Biochemist: The target is protein transport protein SEC13, from Dikarya: MDHKIFHAHGIGVNSVSWAPSSQPGSLVSANAGGKEGGVRRFVTGGSDNLLRVWGWDQASLSYKVEGAPLQGHGDWVRDVAWSPTVLQKSYISSASQDKTVRIWTSSAASSPGQWESKVLQFEREVWRVSWSLSGNVLAVSGGDNKVSLWKENLRGEWECVKEIEE

The starting design is a 74-residue minibinder: SLEIYREIERVEKKMIILFLRSENKYGSLSPPLKEAEKLLNEFLNKWFKDDPELRKEYKEYFKEFMESIKKAAQ

Structural biologist: All the structures and changes in binding here are computed, not measured.

Biochemist: How does a binder with L to F at position 20 and S to A at position 22 stack up against the start?

Structural biologist: In helix 1, L20 rests against target V13 and W54, while S22 grazes target H9. The mutant is predicted to come out ahead, becoming the best design so far. F20 keeps those partners and adds target F42 and T44; A22 has no lasting contact. Binder S68 and A72 gain backbone hydrogen bonds to target S62, while binder Y61 leaves target S29. The larger ring plausibly fills the hydrophobic patch better, though neither substitution is tested alone.

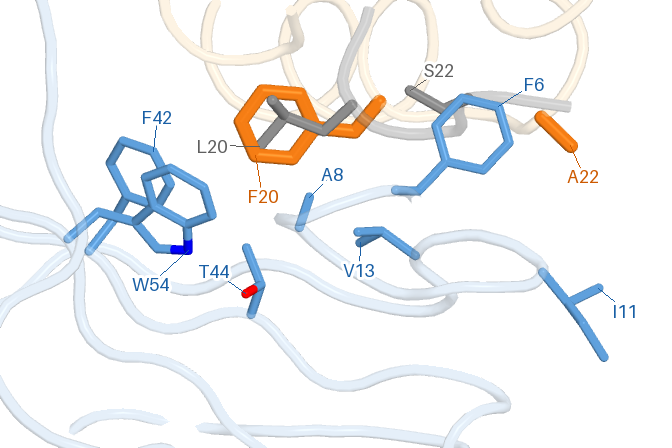
L to F at position 20 and S to A at position 22, old side chains gray and new orange, with target residues including V13, F42, T44 and W54 blue. In every panel, a dashed line is a polar contact in that particular model; the text counts only contacts that most of the models share.

Biochemist: Building on that, how would A to Y at position 22 and Y to H at position 61 change the interaction?

Structural biologist: A22 has no regular partner; Y61, in helix 3, touches target A30 and hydrogen-bonds to R40. The pair is predicted to weaken binding greatly. Y22 stays unengaged, H61 only brushes target S26 and L27, the binder shifts, and its E12 loses a hydrogen bond to target W18. Histidine may be too short to replace tyrosine.

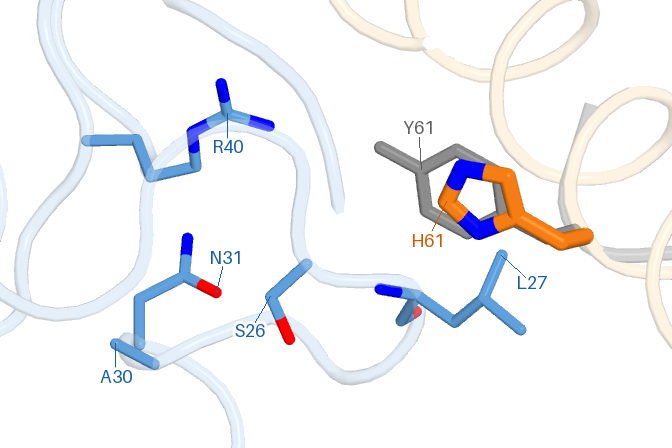
Y to H at position 61, with target S26, L27, A30 and R40.

Biochemist: Is S to T at position 68 with A to L at position 72 worth synthesizing for tighter binding?

Structural biologist: These helix 3 residues meet target W56 and Y63, respectively, and both form backbone hydrogen bonds with S62. No, predicted binding is far worse, and no reliable placement emerges. Larger side chains may crowd this closely fitted stretch.

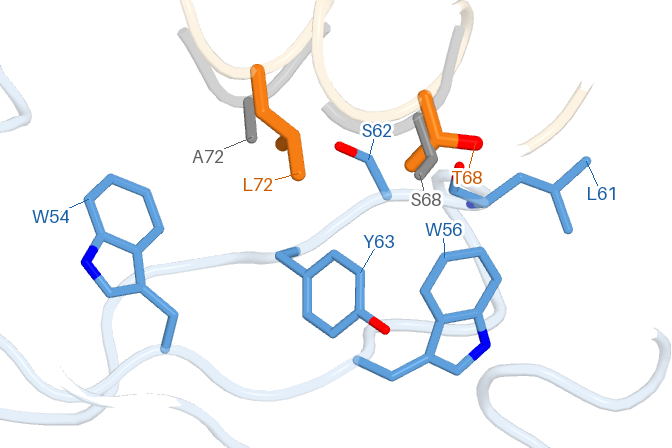
S to T at position 68 and A to L at position 72, overlaid on the earlier pose with target W56, S62 and Y63.

Biochemist: Should I consider K to H at position 71 with Q to M at position 74 a downgrade?

Structural biologist: K71 lies against target S62; terminal Q74 has no stable contact. Yes, a predicted downgrade. H71 scarcely reaches S62, and M74 remains free. Lysine's flexible chain may fit there better than a ring.

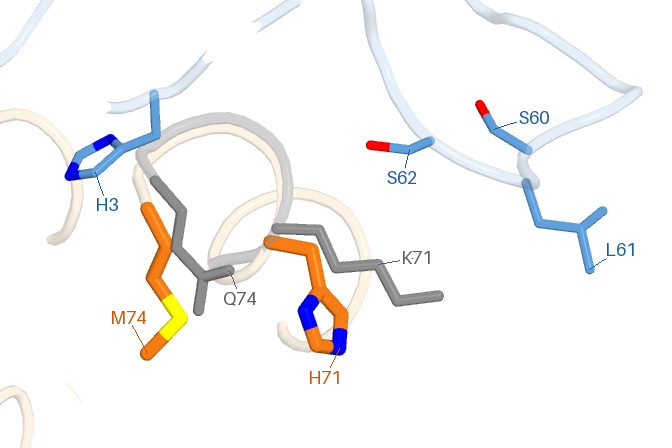
K to H at position 71 and Q to M at position 74, with target S60, L61 and S62.

Biochemist: Do A to Y at position 22, Y to D at position 26 and K to L at position 71 strengthen or weaken binding?

Structural biologist: A22 is unengaged, Y26 skims target K4, and K71 meets target S62. They are predicted to weaken it. The binder shifts, with Y22 and D26 lacking partners and L71 still against S62. Losing the ring at 26 or the charge at 71 might matter, but the contacts don't settle it.

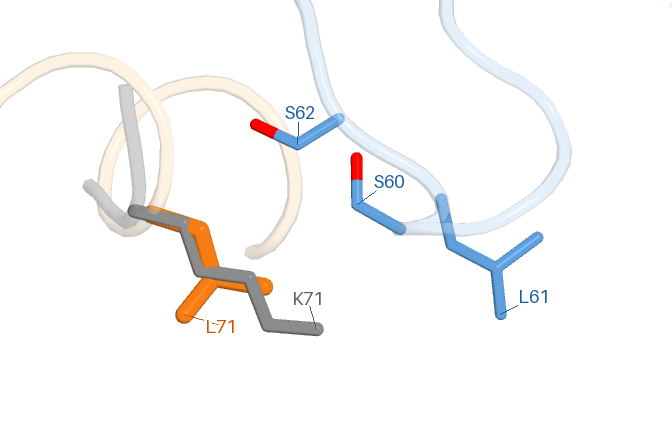
K to L at position 71, with target S60, L61 and S62.

Biochemist: Which way does binding move with K to R at position 13 and Y to N at position 26?

Structural biologist: In helix 1, K13 lies across target V16 and W18, and Y26 grazes target K4. Sharply downward, in the prediction, with no dependable bound arrangement. Arginine keeps the charge, so its broader tip or the loss of tyrosine may be responsible.

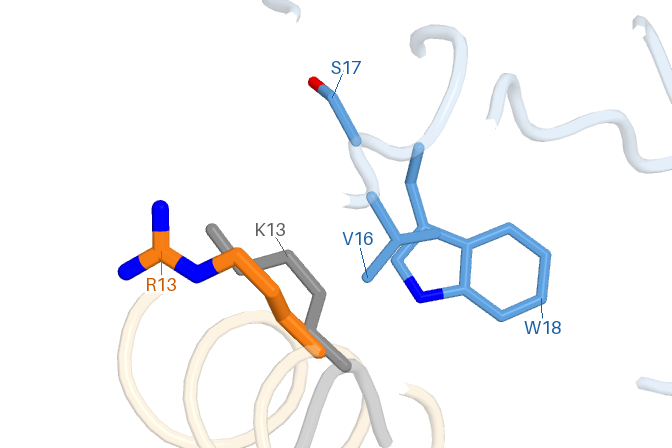
K to R at position 13, with target V16, S17 and W18.

Biochemist: How does E to K at position 12 with Y to L at position 26 compare with the best design so far?

Structural biologist: E12 rests on target W18, hydrogen-bonds to it and forms a salt bridge with target R40; Y26 brushes target K4. Predicted binding falls far behind, and the placement is uncertain. Lysine probably turns attraction to R40 into repulsion, though position 26 could contribute.

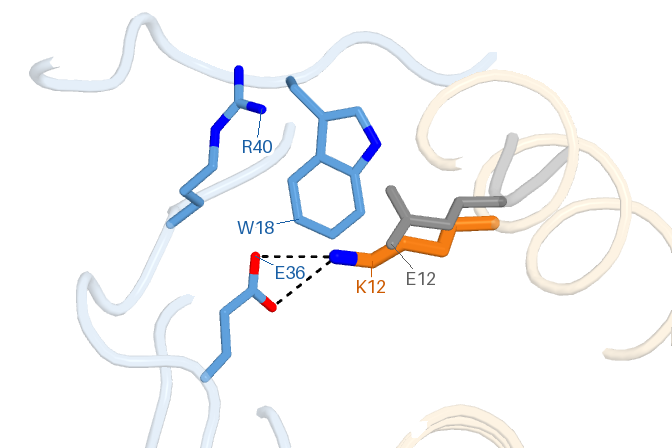
E to K at position 12, with target W18, E36 and R40.

Biochemist: What would Y to S at position 5 and F to E at position 20 do to the interaction?

Structural biologist: Y5, early in helix 1, touches target G25; F20 sits among target V13, F42, T44 and W54. They would be expected to weaken it severely. No convincing complex emerges, plausibly because burying a carboxylate in that largely nonpolar patch is costly.

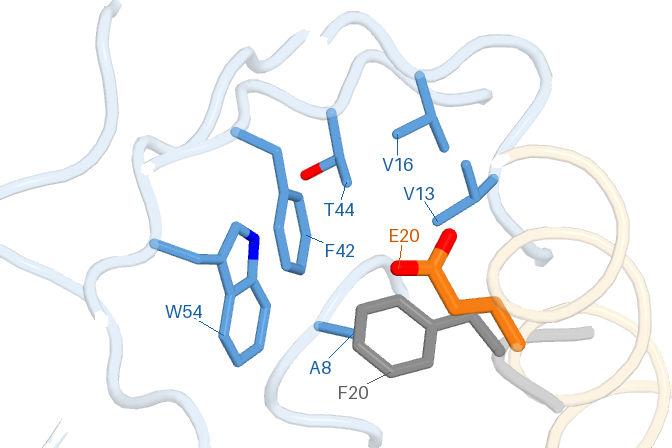
F to E at position 20, overlaid on the earlier pose with target V13, F42, T44 and W54.

Biochemist: For tighter binding, should I make Y to F at position 5 with A to D at position 72?

Structural biologist: Y5 contacts target G25, while A72 nestles against target Y63 and has a backbone hydrogen bond to S62. No, it is predicted to bind much worse and cannot be placed reliably. Aspartate beside the target's aromatic rings seems a likelier problem than the missing hydroxyl.

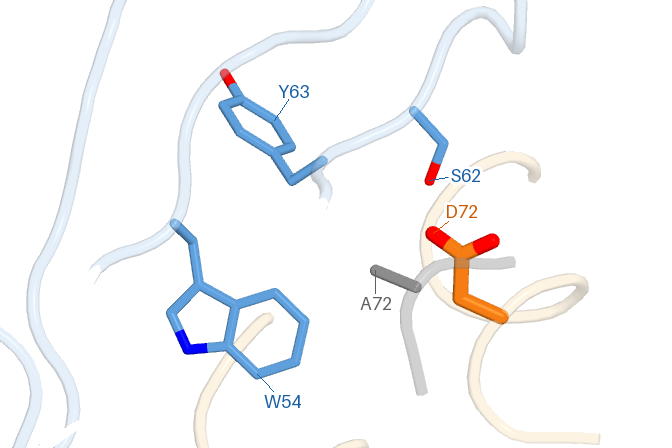
A to D at position 72, overlaid on the earlier pose with target W54, S62 and Y63.

Biochemist: Is combining E to R at position 12, I to E at position 16 and F to L at position 20 a step down?

Structural biologist: E12 engages target W18 and R40, I16 covers target V16, W18 and F42, and F20 fills the neighboring patch. Yes, a large predicted step down, without a trustworthy pose. Leucine was accommodated in the starting design, so I suspect the reversed charge at 12 and the new charge at 16.

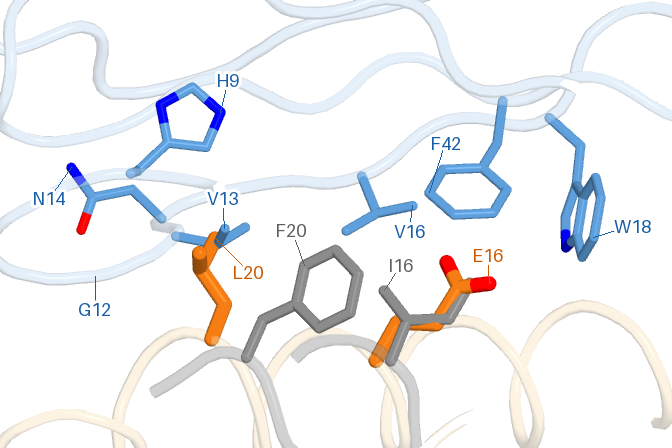
I to E at position 16 and F to L at position 20, overlaid on the earlier pose with target V13, V16, W18 and F42.

Biochemist: Is binding stronger or weaker with A to Y at position 22, N to D at position 24 and Y to D at position 61?

Structural biologist: Only Y61 has steady partners, target A30 and R40. Much weaker, by prediction, with the binder's position unresolved. Aspartate could attract arginine, but probably lacks the reach and packing surface of tyrosine.

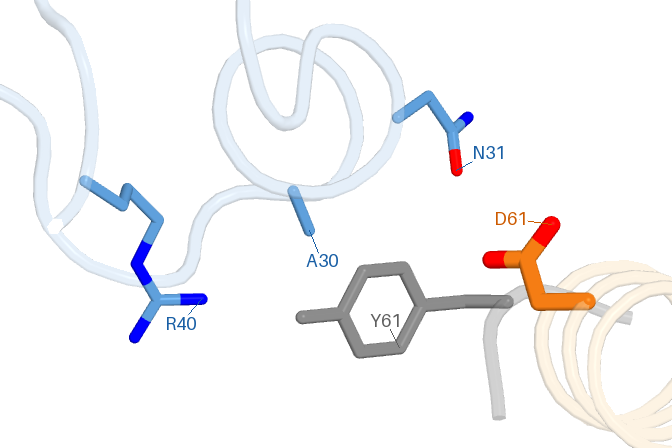
Y to D at position 61, overlaid on the earlier pose with target A30, N31 and R40.

Biochemist: Where does binding go with N to F at position 24, Y to V at position 26 and Y to F at position 58?

Structural biologist: N24 is unengaged, Y26 skims target K4, and Y58, in helix 3, leans on target L27. Predicted binding drops steeply, leaving no clear docking geometry. These modest contacts don't explain so large a loss.

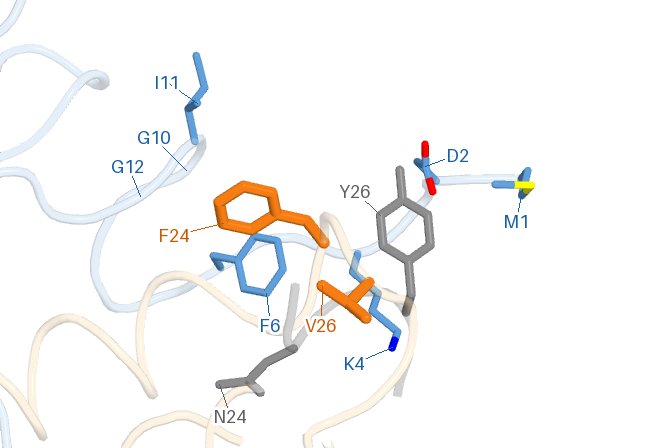
N to F at position 24 and Y to V at position 26, overlaid on the earlier pose with target K4, F6 and I11.

Biochemist: How does L to V at position 54 with Q to D at position 74 stack up?

Structural biologist: L54, in helix 3, just reaches target L27; Q74 has no regular partner. It is predicted to trail far behind, with no reliable pose. The contacts offer little explanation, although valine's branching might unsettle the helix.

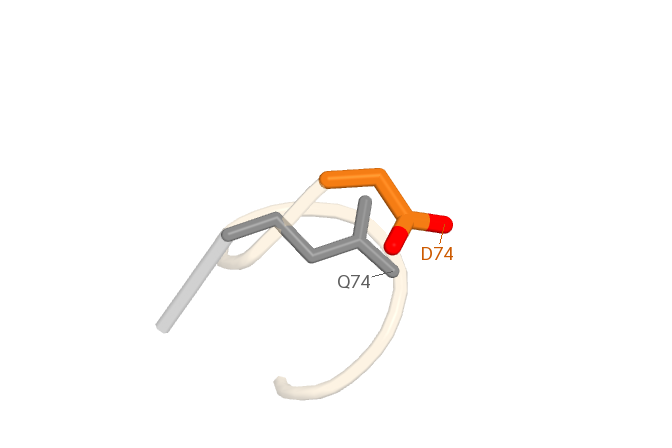
Q to D at position 74, overlaid on the earlier pose, with no target residue close enough to draw.

Biochemist: How would K to F at position 25 and Y to F at position 58 affect the interaction?

Structural biologist: K25, in helix 1, makes no lasting contact, and Y58 meets target L27. They are predicted to weaken it. F25 finds no partner and F58 retains L27, but the binder shifts, and its S68 and A72 lose their backbone hydrogen bonds to target S62. That loss may explain the decline, though its trigger is unclear.

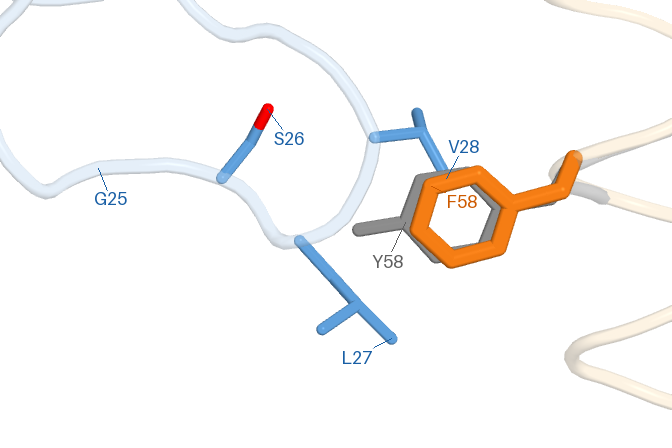
Y to F at position 58, with target G25, S26, L27 and V28.

Biochemist: Is a mutant with E to D at position 12, K to Y at position 13 and Y to L at position 58 worth making?

Structural biologist: E12 holds target W18 and R40, K13 covers target V16 and W18, and Y58 touches target L27. No, computed binding is far poorer and the placement doubtful. Aspartate keeps the charge but may be too short to serve both partners; the other substitutions could also hurt.

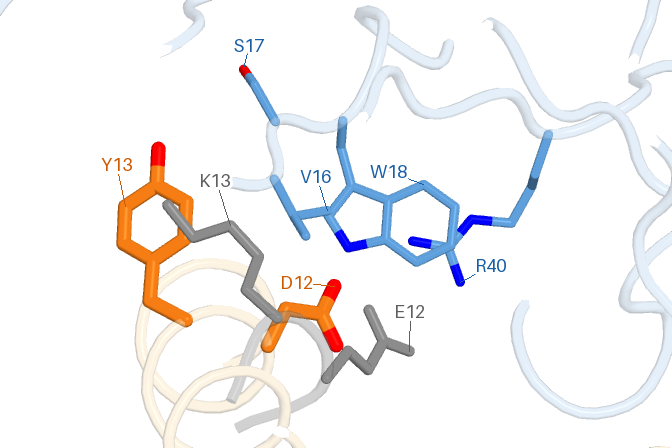
E to D at position 12 and K to Y at position 13, overlaid on the earlier pose with target V16, W18 and R40.

Biochemist: Would S to D at position 28, P to A at position 32 and S to G at position 68 be a downgrade?

Structural biologist: S28, in a loop, and P32, in helix 2, lack steady partners; S68 meets target W56 and has a backbone hydrogen bond to S62. No, a predicted upgrade, and this becomes the best design so far. D28 and A32 remain unengaged, while G68 lightly touches target N31, W56, L61, S62 and Y63. The binder shifts, and its Y61 gains packing against target G25, S26 and L27. Glycine may let helix 3 settle differently, though the other substitutions could help the fold.

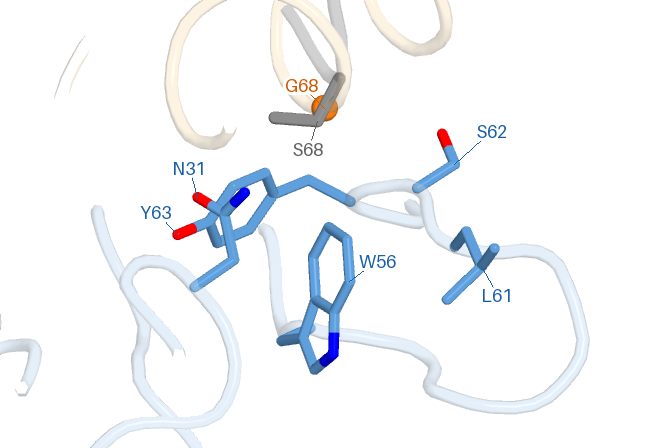
S to G at position 68, with target N31, W56, L61, S62 and Y63.

Biochemist: From there, do F to L at position 20, N to E at position 24 and L to F at position 54 strengthen or weaken binding?

Structural biologist: F20 now contacts target V13 and W54, N24 rests on target I11, and L54 is unengaged. They are predicted to weaken it greatly, with no credible placement. Since the starting design docks with leucine at 20, the charge at 24 or bulk at 54 may contribute.

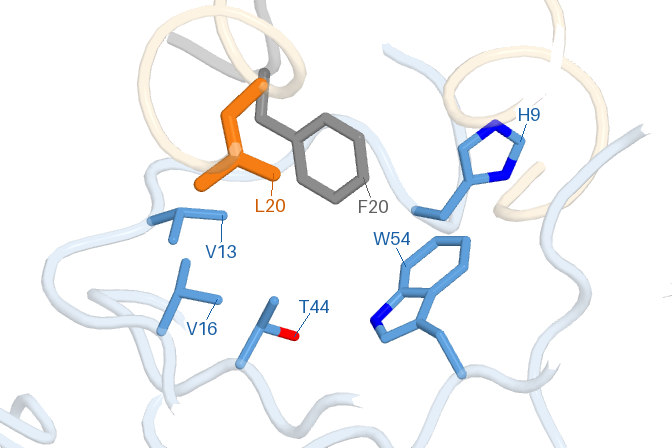
F to L at position 20, overlaid on the earlier pose with target V13, T44 and W54.

Biochemist: Which direction does binding take with E to Q at position 12, I to T at position 17 and E to Y at position 57?

Structural biologist: E12 bonds to target W18 and R40, I17 meets target V16, and E57 touches target L27. Far downward, as modelled. Q12 still lies against W18 but loses the hydrogen bond and salt bridge. T17 only grazes target V13 and V16, while Y57 hydrogen-bonds to L27's backbone. The binder shifts: its R21 loses a hydrogen bond to target V13's backbone, and its Y61 loses target S26 and R40. The new bond apparently cannot offset those losses.

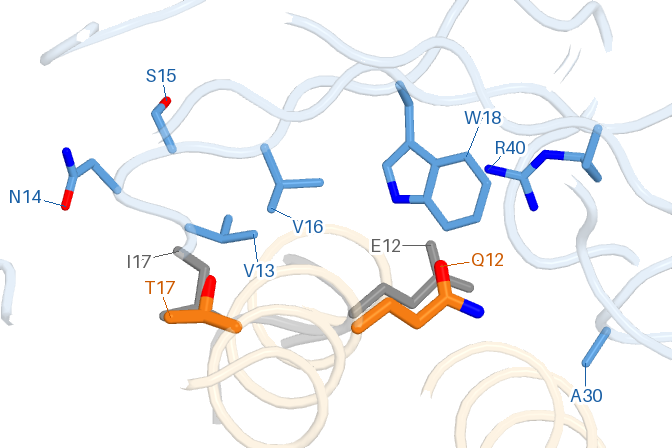
E to Q at position 12 and I to T at position 17, with target V13, V16, W18 and R40.

Biochemist: Which design is best overall?

Structural biologist: The one carrying F20, A22, D28, A32 and G68, predicted to bind far better than the start: SLEIYREIERVEKKMIILFFRAENKYGDLSPALKEAEKLLNEFLNKWFKDDPELRKEYKEYFKEFMEGIKKAAQ

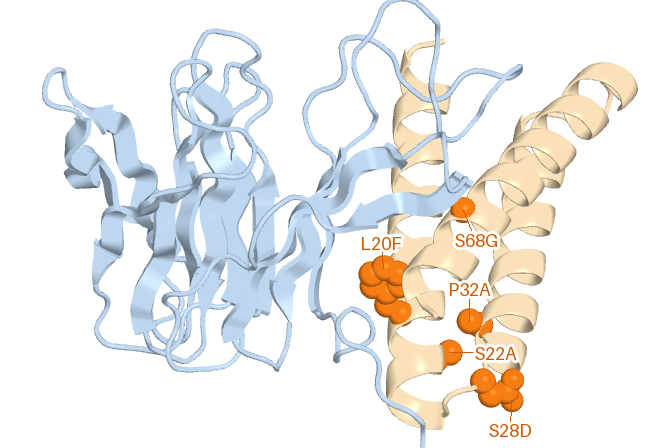
The final complex, with the target pale blue, the binder pale orange and side chains that differ from the start as orange spheres.

Biochemist: What does this target want from a binder?

Structural biologist: On helix 1, the predictions favor glutamate at 12 for target W18 and R40, lysine at 13, and hydrophobic side chains at 16, 17 and 20 over target V13, V16, F42 and W54, with phenylalanine at 20. Binder R21 adds a hydrogen bond to the target's backbone.

On helix 3, they favor tyrosines at 58 and 61 along the target loop around L27, with Y61 also reaching target R40. Nonpolar residues at 65 and 69 cover target W18, F42 and Y63, lysine at 71 meets target S62, and 68 and 72 stay small.

They disfavor replacing E12, putting acids at 16, 20, 61 or 72, and enlarging 68 and 72. Mutants replacing binder Y26 also all fare worse, despite its faint contact. Because every mutant combines substitutions, each single-position preference remains an inference.